Mutating a nanobody against the chemotaxis histidine kinase CheA

The target is CheA from Rhodobacterales, in a sequence that may represent one domain: MIEHQKDLSYDDRIAQVRKRFIHTLKDRLDDVLNVVQGEPESSGGETHVRKVHRLLHDMSGNAAMLELDTIEQIVRKGVDIAEHVDTTGADLTQTQITALEAIIQDAHAAAAQLREHYSTL

The starting nanobody, numbered sequentially rather than by an antibody scheme: QVQLVESGGGLVQAEGSLRLSCLVSGDTSRILIMGWYRQAPGKQREFVARIYSSGSIDYADSVRGRFTISKDNSKKTLYLQMGSLQPEDTAVYYCRLGSVLSYWGQGTQVTVSS

Folding the sequences together gives this model.
Amino acid sequence: MIEHQKDLSYDDRIAQVRKRFIHTLKDRLDDVLNVVQGEPESSGGETHVRKVHRLLHDMSGNAAMLELDTIEQIVRKGVDIAEHVDTTGADLTQTQITALEAIIQDAHAAAAQLREHYSTL
Amino acid sequence: QVQLVESGGGLVQAEGSLRLSCLVSGDTSRILIMGWYRQAPGKQREFVARIYSSGSIDYADSVRGRFTISKDNSKKTLYLQMGSLQPEDTAVYYCRLGSVLSYWGQGTQVTVSS
Repeated sequence: MIEHQKDLSYDDRIAQVRKRFIHTLKDRLDDVLNVVQGEPESSGGETHVRKVHRLLHDMSGNAAMLELDTIEQIVRKGVDIAEHVDTTGADLTQTQITALEAIIQDAHAAAAQLREHYSTL
Repeated sequence: QVQLVESGGGLVQAEGSLRLSCLVSGDTSRILIMGWYRQAPGKQREFVARIYSSGSIDYADSVRGRFTISKDNSKKTLYLQMGSLQPEDTAVYYCRLGSVLSYWGQGTQVTVSS
């Protein structure tokens, strides 16, 4: 048993946050895929690329905080692609869309493994 | 259960080459990431190269153009071809596999002499 700061309430809170995050992953990834494959947003405000970047960055940040290294690294690659395109002001190219689709597929596989692992504990 | 055995480290002169191997045993069907890290004396472990199950590859800027990561699925082996080696590349090199958990090898020493 690992003792850290001798605060079991802290460990319980982290476990609850981790479980909740894992349960949201499929929907989060589906949302990002829809944005990646969808038409540019016409309502103003946030650009299509900025939305992809934001959704992936939020997911990457949560995964990092929860020490879910594998899915964090997979999503981080997508963050890097979206961030690069966003800072140049360009739209995603077809090559970048294909790369993001592959990353999202890998992330789905990681998410499924996490659901399996934490649902049987 | 997954086990990793690195090999191919050693002493090499500057501008030389080495090829590191990481032999993977056990069930690899759930591995999503394979990569190399290194740790020089007194420094934090740092990323070197990574290959994703999708086939995408990342390199640290310090090794881009000099190192090549590859894998041979039939041999369950991950490789790191290191060229144009410099004294700053001296480190213990670690193989890492990622699934739900991370698996690490014991490391192999690479020493680049001037």

All structures and binding effects here come from computation, not measurement.

Step 1. With tyrosine in place of Val100 and aspartate in place of Ser102, both in CDR3, predicted engagement of the target wanes sharply. Tyr100 keeps valine's contacts with the target's Gln113 and His117 and adds Leu114, but Asp102 brings like charge near the target's Asp69, and the binder's Ser54 loses a hydrogen bond to Asp106. Repulsion may contribute, though neither mutation is tested alone. The starting design remains the template.

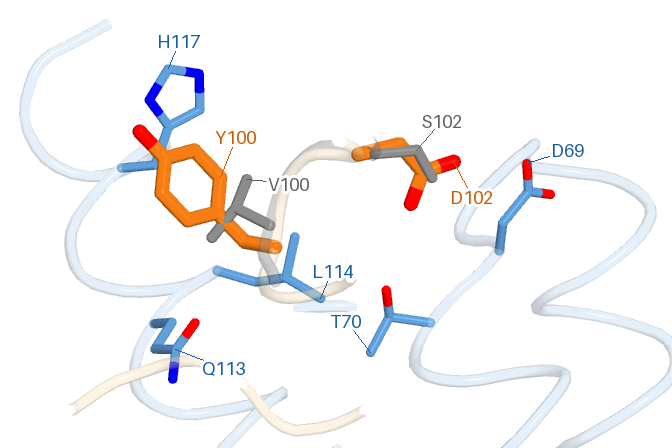
Tyr100 and Asp102 near Asp69, Gln113, Leu114 and His117, with old side chains gray, new ones orange and target residues blue. Dashes in these pictures mark polar contacts in a single prediction; the text goes by what most predictions agree on, which may be fewer bonds.

Step 2. Tyrosine in place of Asp58, in CDR2, is computed to be strongly negative for binding and is dropped. Aspartate forms a salt bridge with the target's Lys77, which a neutral ring cannot reproduce. The variant cannot be placed reliably on the target, so the cause remains uncertain.

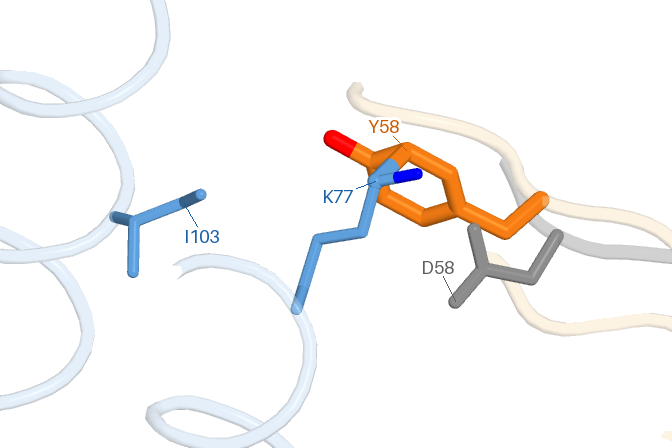
Tyrosine in place of Asp58, with the target's Lys77 and Ile103.

Step 3. With phenylalanine in place of Leu32, in CDR1, modelled binding goes down. Leucine lies against the target's Thr70, Ile74, Ala109 and Ala110, and the ring also reaches Asp106 and Gln113. However, the binder's Ile33 loses Thr70, Tyr52 loses Ile74, and Arg30 switches its salt bridge from Glu116 to Asp106. The extra bulk seems to unsettle its neighbors, and leucine stays.

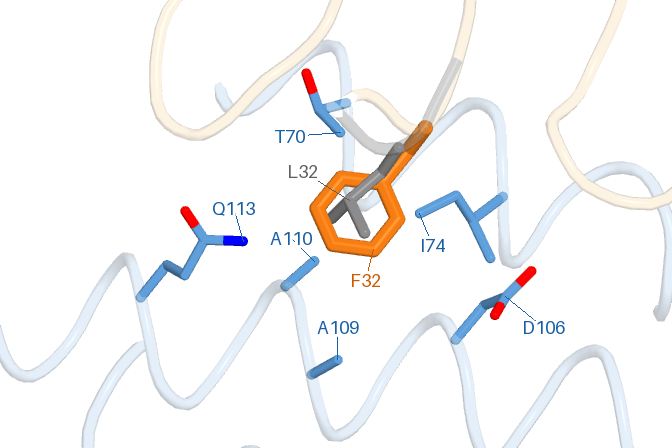
Phenylalanine in place of Leu32, with the target's Thr70, Ile74, Ala109 and Ala110.

Step 4. With aspartate in place of Gly98, in CDR3, predicted affinity goes up. Glycine only grazes the target's Thr70, whereas aspartate rests against it. Although the new charge lies near the target's Asp69, the binder's Arg96 trades its hydrogen bond to Gln73 for a salt bridge with Asp69, plausibly offsetting the repulsion. This variant becomes the template.

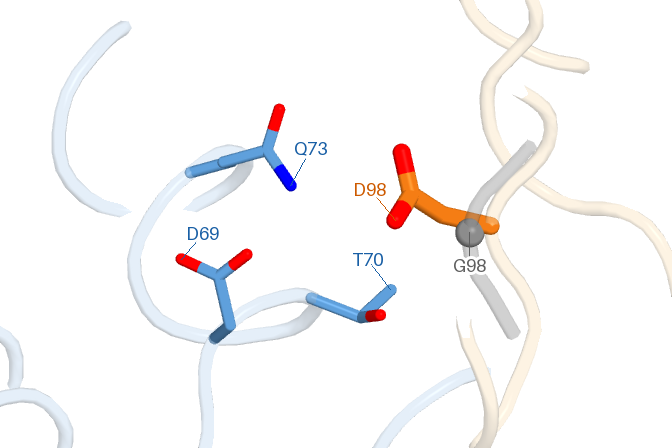
Aspartate in place of Gly98, with the target's Asp69, Thr70 and Gln73.

Step 5. The computed effect of phenylalanine in place of Tyr52, in CDR2, is an improvement. The ring still lies against the target's Ile74 and Lys77 and now also meets Gln73. Shedding the hydroxyl probably lets it settle among these side chains without having to accommodate a polar group. Phe52 joins the template.

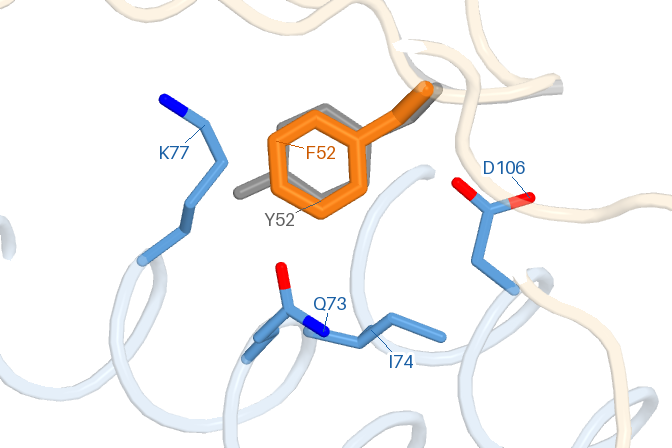
Phenylalanine in place of Tyr52, with the target's Gln73, Ile74 and Lys77.

Step 6. With histidine in place of Arg30 in CDR1 and asparagine in place of Ser54 in CDR2, we would expect binding far weaker than the template's. His30 holds the target's Gln113 but lacks the salt bridge to Glu116. Asn54 still hydrogen-bonds to the target's Asp106, but loses serine's backbone bond to it and the contact with Ala102. The binder's Leu32 also leaves Ala109. This step cannot apportion the loss, and both mutations are discarded.

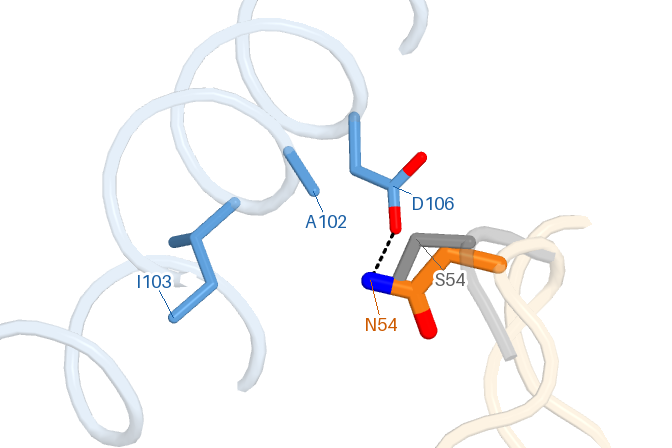
Asparagine in place of Ser54, with the target's Ala102, Ile103 and Asp106.

Step 7. With alanine in place of Ser99, in CDR3, predicted engagement persists essentially unchanged. This position hydrogen-bonds to the target's Thr70 through its backbone, which alanine does equally, so the hydroxyl appears dispensable. The template keeps serine.

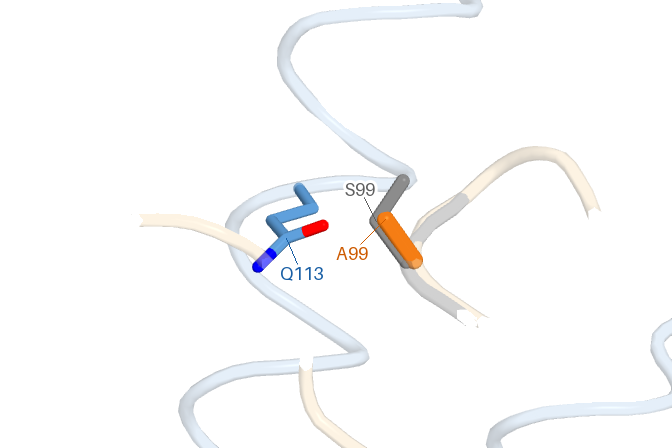
Alanine in place of Ser99, with the target's Gln113.

Step 8. Lysine in place of Arg50, in CDR2, is computed to be about flat for binding. Either side chain can donate a hydrogen bond to the target's Gln73. The binder's Ile33 loses contact with Thr70, and Val100 with Leu114, at no evident cost. Arginine is retained.

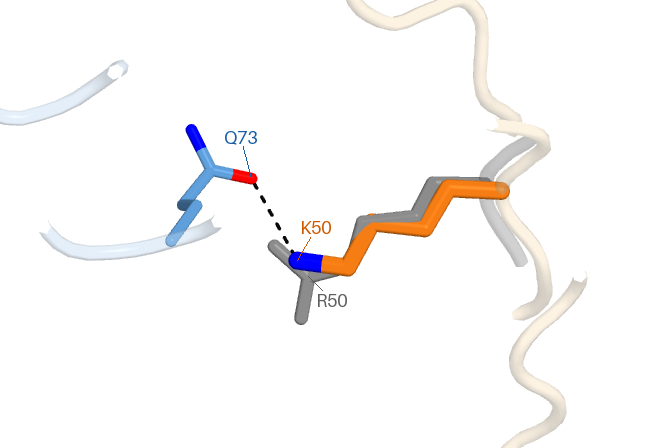
Lysine in place of Arg50, with the target's Gln73.

Step 9. With phenylalanine in place of Arg96 and serine in place of Asp98, modelled binding goes down. Ser98 removes the like charge near the target's Asp69 and hydrogen-bonds to Thr70, but Phe96 forfeits the Asp69 salt bridge and only brushes Gln73. The lost bridge is a plausible cause, although the two mutations are not separated. Neither is kept.

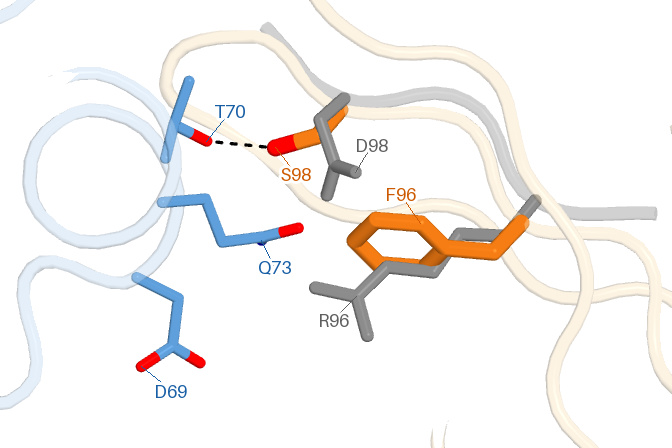
Phe96 and Ser98, with the target's Asp69, Thr70 and Gln73.

Step 10. With lysine in place of Arg30, predicted affinity stays about the same. The salt bridge to the target's Glu116 disappears, while the backbone hydrogen bond and packing with Gln113 survive, suggesting that the bridge adds little. The template is unchanged.

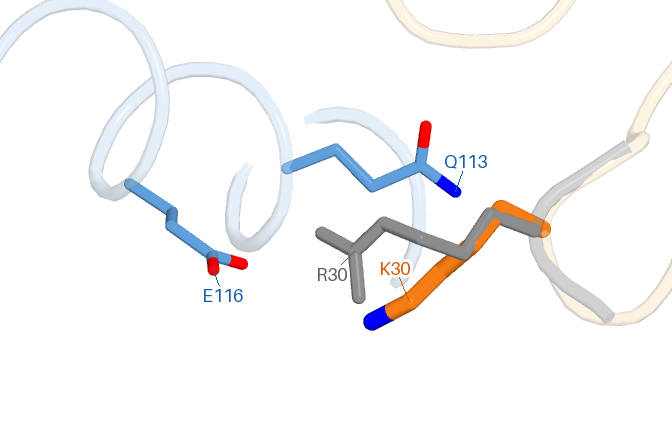
Lysine in place of Arg30, with the target's Gln113 and Glu116.

Step 11. The computed effect of threonine in place of Asp58 is roughly neutral. A hydrogen bond replaces the salt bridge to the target's Lys77, and the backbone of the binder's Ile57 adds another. Lost charge alone is therefore unlikely to explain step 2, where tyrosine's bulk may matter more. Aspartate stays.

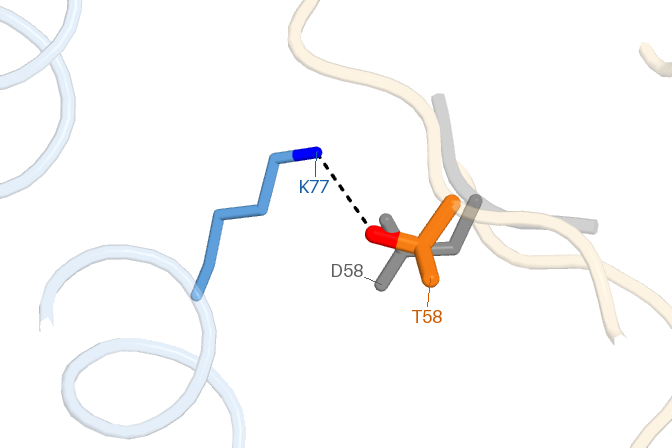
Threonine in place of Asp58, with the target's Lys77.

Step 12. With tyrosine in place of Ser54, we would expect binding on par with the template's. The side-chain hydrogen bond to the target's Asp106 goes, but the ring lies along Ala102, Ile103 and Asp106, perhaps in compensation. Unlike asparagine in step 6, it preserves the backbone bond to Asp106. Serine is retained.

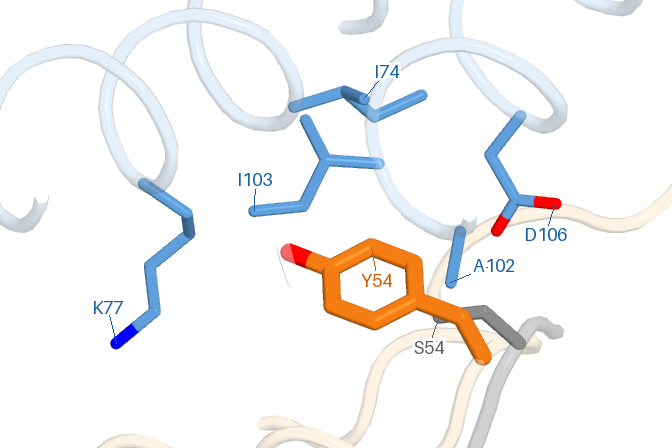
Tyrosine in place of Ser54, with the target's Ala102, Ile103 and Asp106.

Step 13. With leucine in place of Ser53 and threonine in place of Ser56, both in CDR2, predicted engagement intensifies. Leu53 gives up a hydrogen bond to the target's Asp106 and makes only glancing contact there and at Ala109. Thr56, a methyl group larger than serine, packs against the target's Lys77, previously just grazed, and Ile103. The binder's Phe52 also reaches Ile103, Leu32 meets Gln113, and Asp98 hydrogen-bonds to Gln73. Closer packing may explain the gain, but neither mutation can be credited alone. Both enter the template.

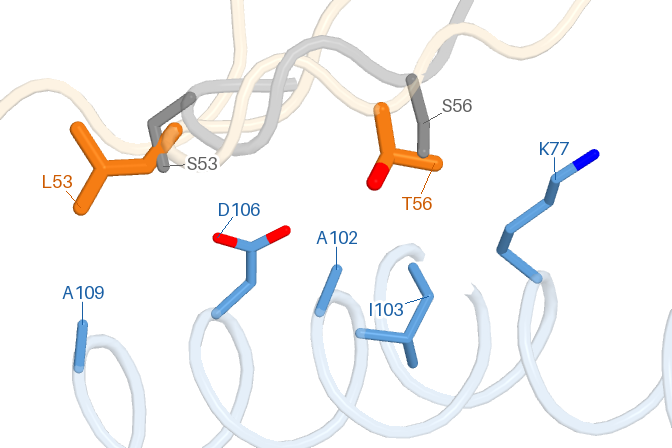
Leu53 and Thr56, with the target's Lys77, Ile103, Asp106 and Ala109.

Step 14. Asparagine in place of Arg30 is computed to be about flat for binding. Like lysine, it keeps the backbone bond and packing with the target's Gln113 without bridging to Glu116, so even the positive charge seems optional. Arginine remains.

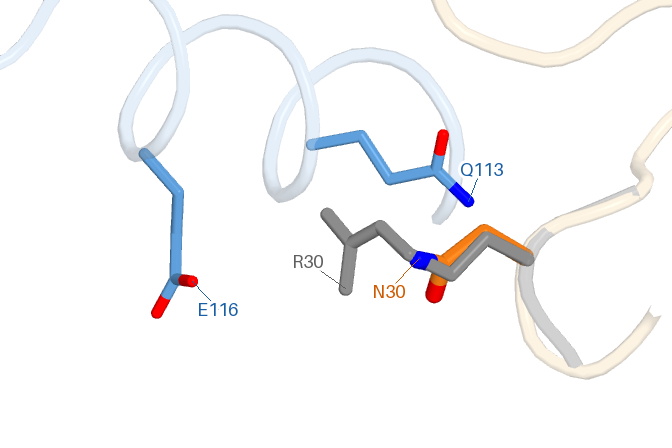
Asparagine in place of Arg30, with the target's Gln113 and Glu116.

Step 15. With tyrosine in place of Phe52, modelled binding goes down. The ring keeps the target's Ile74 but loses Gln73, Lys77 and Ile103. The binder's Thr56 also parts from Lys77, and Asp98 loses its bond to Gln73. This reversal of step 5 supports the inference that the hydroxyl fits poorly here, and phenylalanine stays.

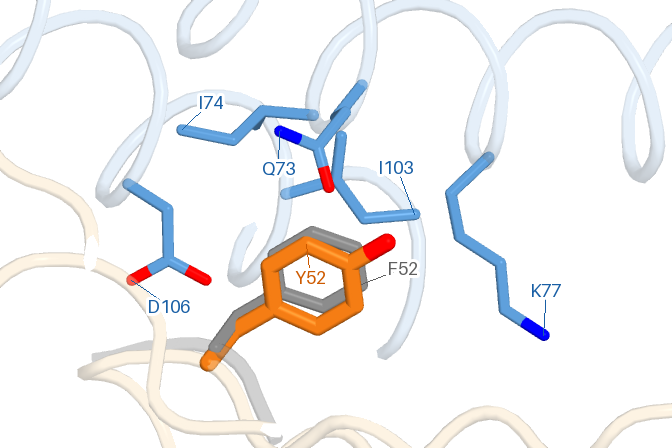
Tyrosine in place of Phe52, with the target's Gln73, Ile74, Lys77 and Ile103.

Step 16. With asparagine in place of Ser99, predicted affinity stays about the same. As with alanine, the backbone hydrogen bond to the target's Thr70 persists and the side chain adds no contact. The template keeps serine.

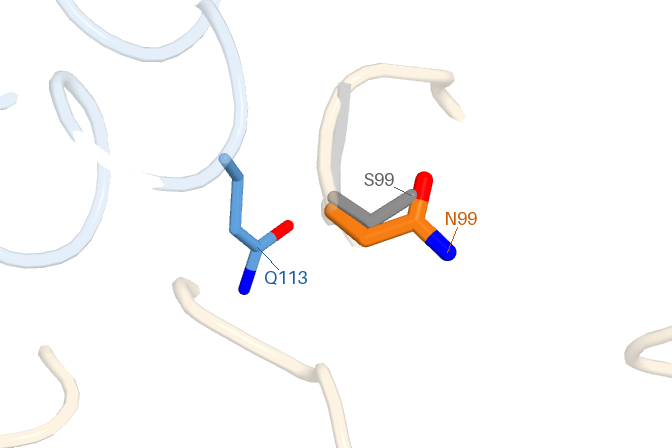
Asparagine in place of Ser99, with the target's Gln113.

Step 17. The computed effect of histidine in place of Arg30, together with tyrosine in place of Thr56, is roughly neutral. His30 retains only the backbone bond to the target's Gln113, while Tyr56 covers Lys77 and Ile103 and extends to the target's Ala99. The binder's Phe52 trades Gln73 and Ile103 for Asp106, to which Leu53 gains a backbone bond. Tolerance of His30 here casts suspicion on Asn54 in step 6, though the backgrounds differ. Neither mutation is adopted.

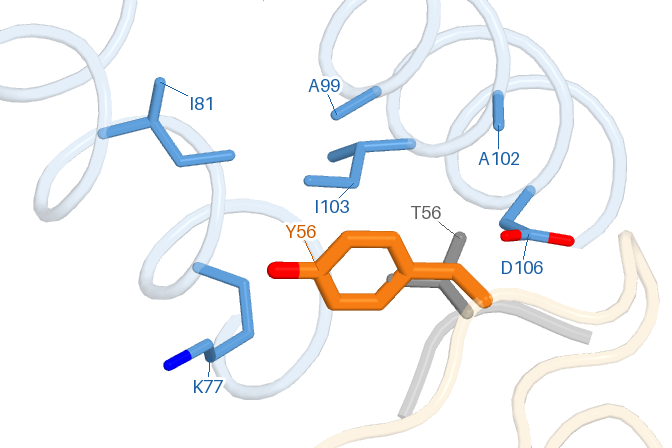
Tyrosine in place of Thr56, with the target's Lys77, Ala99 and Ile103.

The best design is the template from step 13, carrying Phe52, Leu53, Thr56 and Asp98. It is predicted to bind far better than the starting nanobody, with a confidently modelled interface.

Its sequence is: QVQLVESGGGLVQAEGSLRLSCLVSGDTSRILIMGWYRQAPGKQREFVARIFLSGTIDYADSVRGRFTISKDNSKKTLYLQMGSLQPEDTAVYYCRLDSVLSYWGQGTQVTVSS

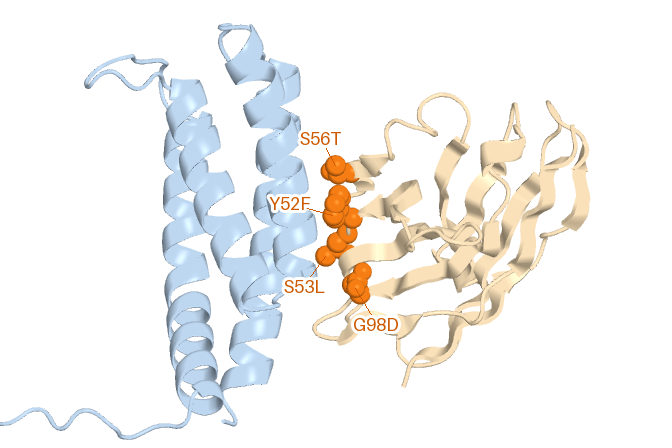
The final complex, with the target pale blue, the binder pale orange and side chains that differ from the start as orange spheres.

On this helical surface, the predictions favor nonpolar side chains of fitting size: leucine at binder position 32 against the target's Thr70, Ala109 and Ala110, and phenylalanine at 52 against Gln73, Ile74, Lys77 and Ile103. Ile33, never varied, packs alongside. Thr56, which covers Lys77 and Ile103, is favored as a pair with Leu53.

Among polar contacts, the predictions favor binder Arg96 bridging to the target's Asp69 with Asp98 nearby, a long hydrogen-bond donor at 50 for Gln73, and a small polar residue at 58 for Lys77. Binder positions 30, 54 and 99 tolerate varied side chains where their backbone bonds to Gln113, Asp106 and Thr70, respectively, survive.

The predictions disfavor phenylalanine at 32 and tyrosine at 52 or 58, along with three pairs whose members share the blame uncertainly: Tyr100 with Asp102, His30 with Asn54, and Phe96 with Ser98. A larger side chain that touches more of the target is no assurance of better predicted binding, particularly when its neighbors lose their own contacts.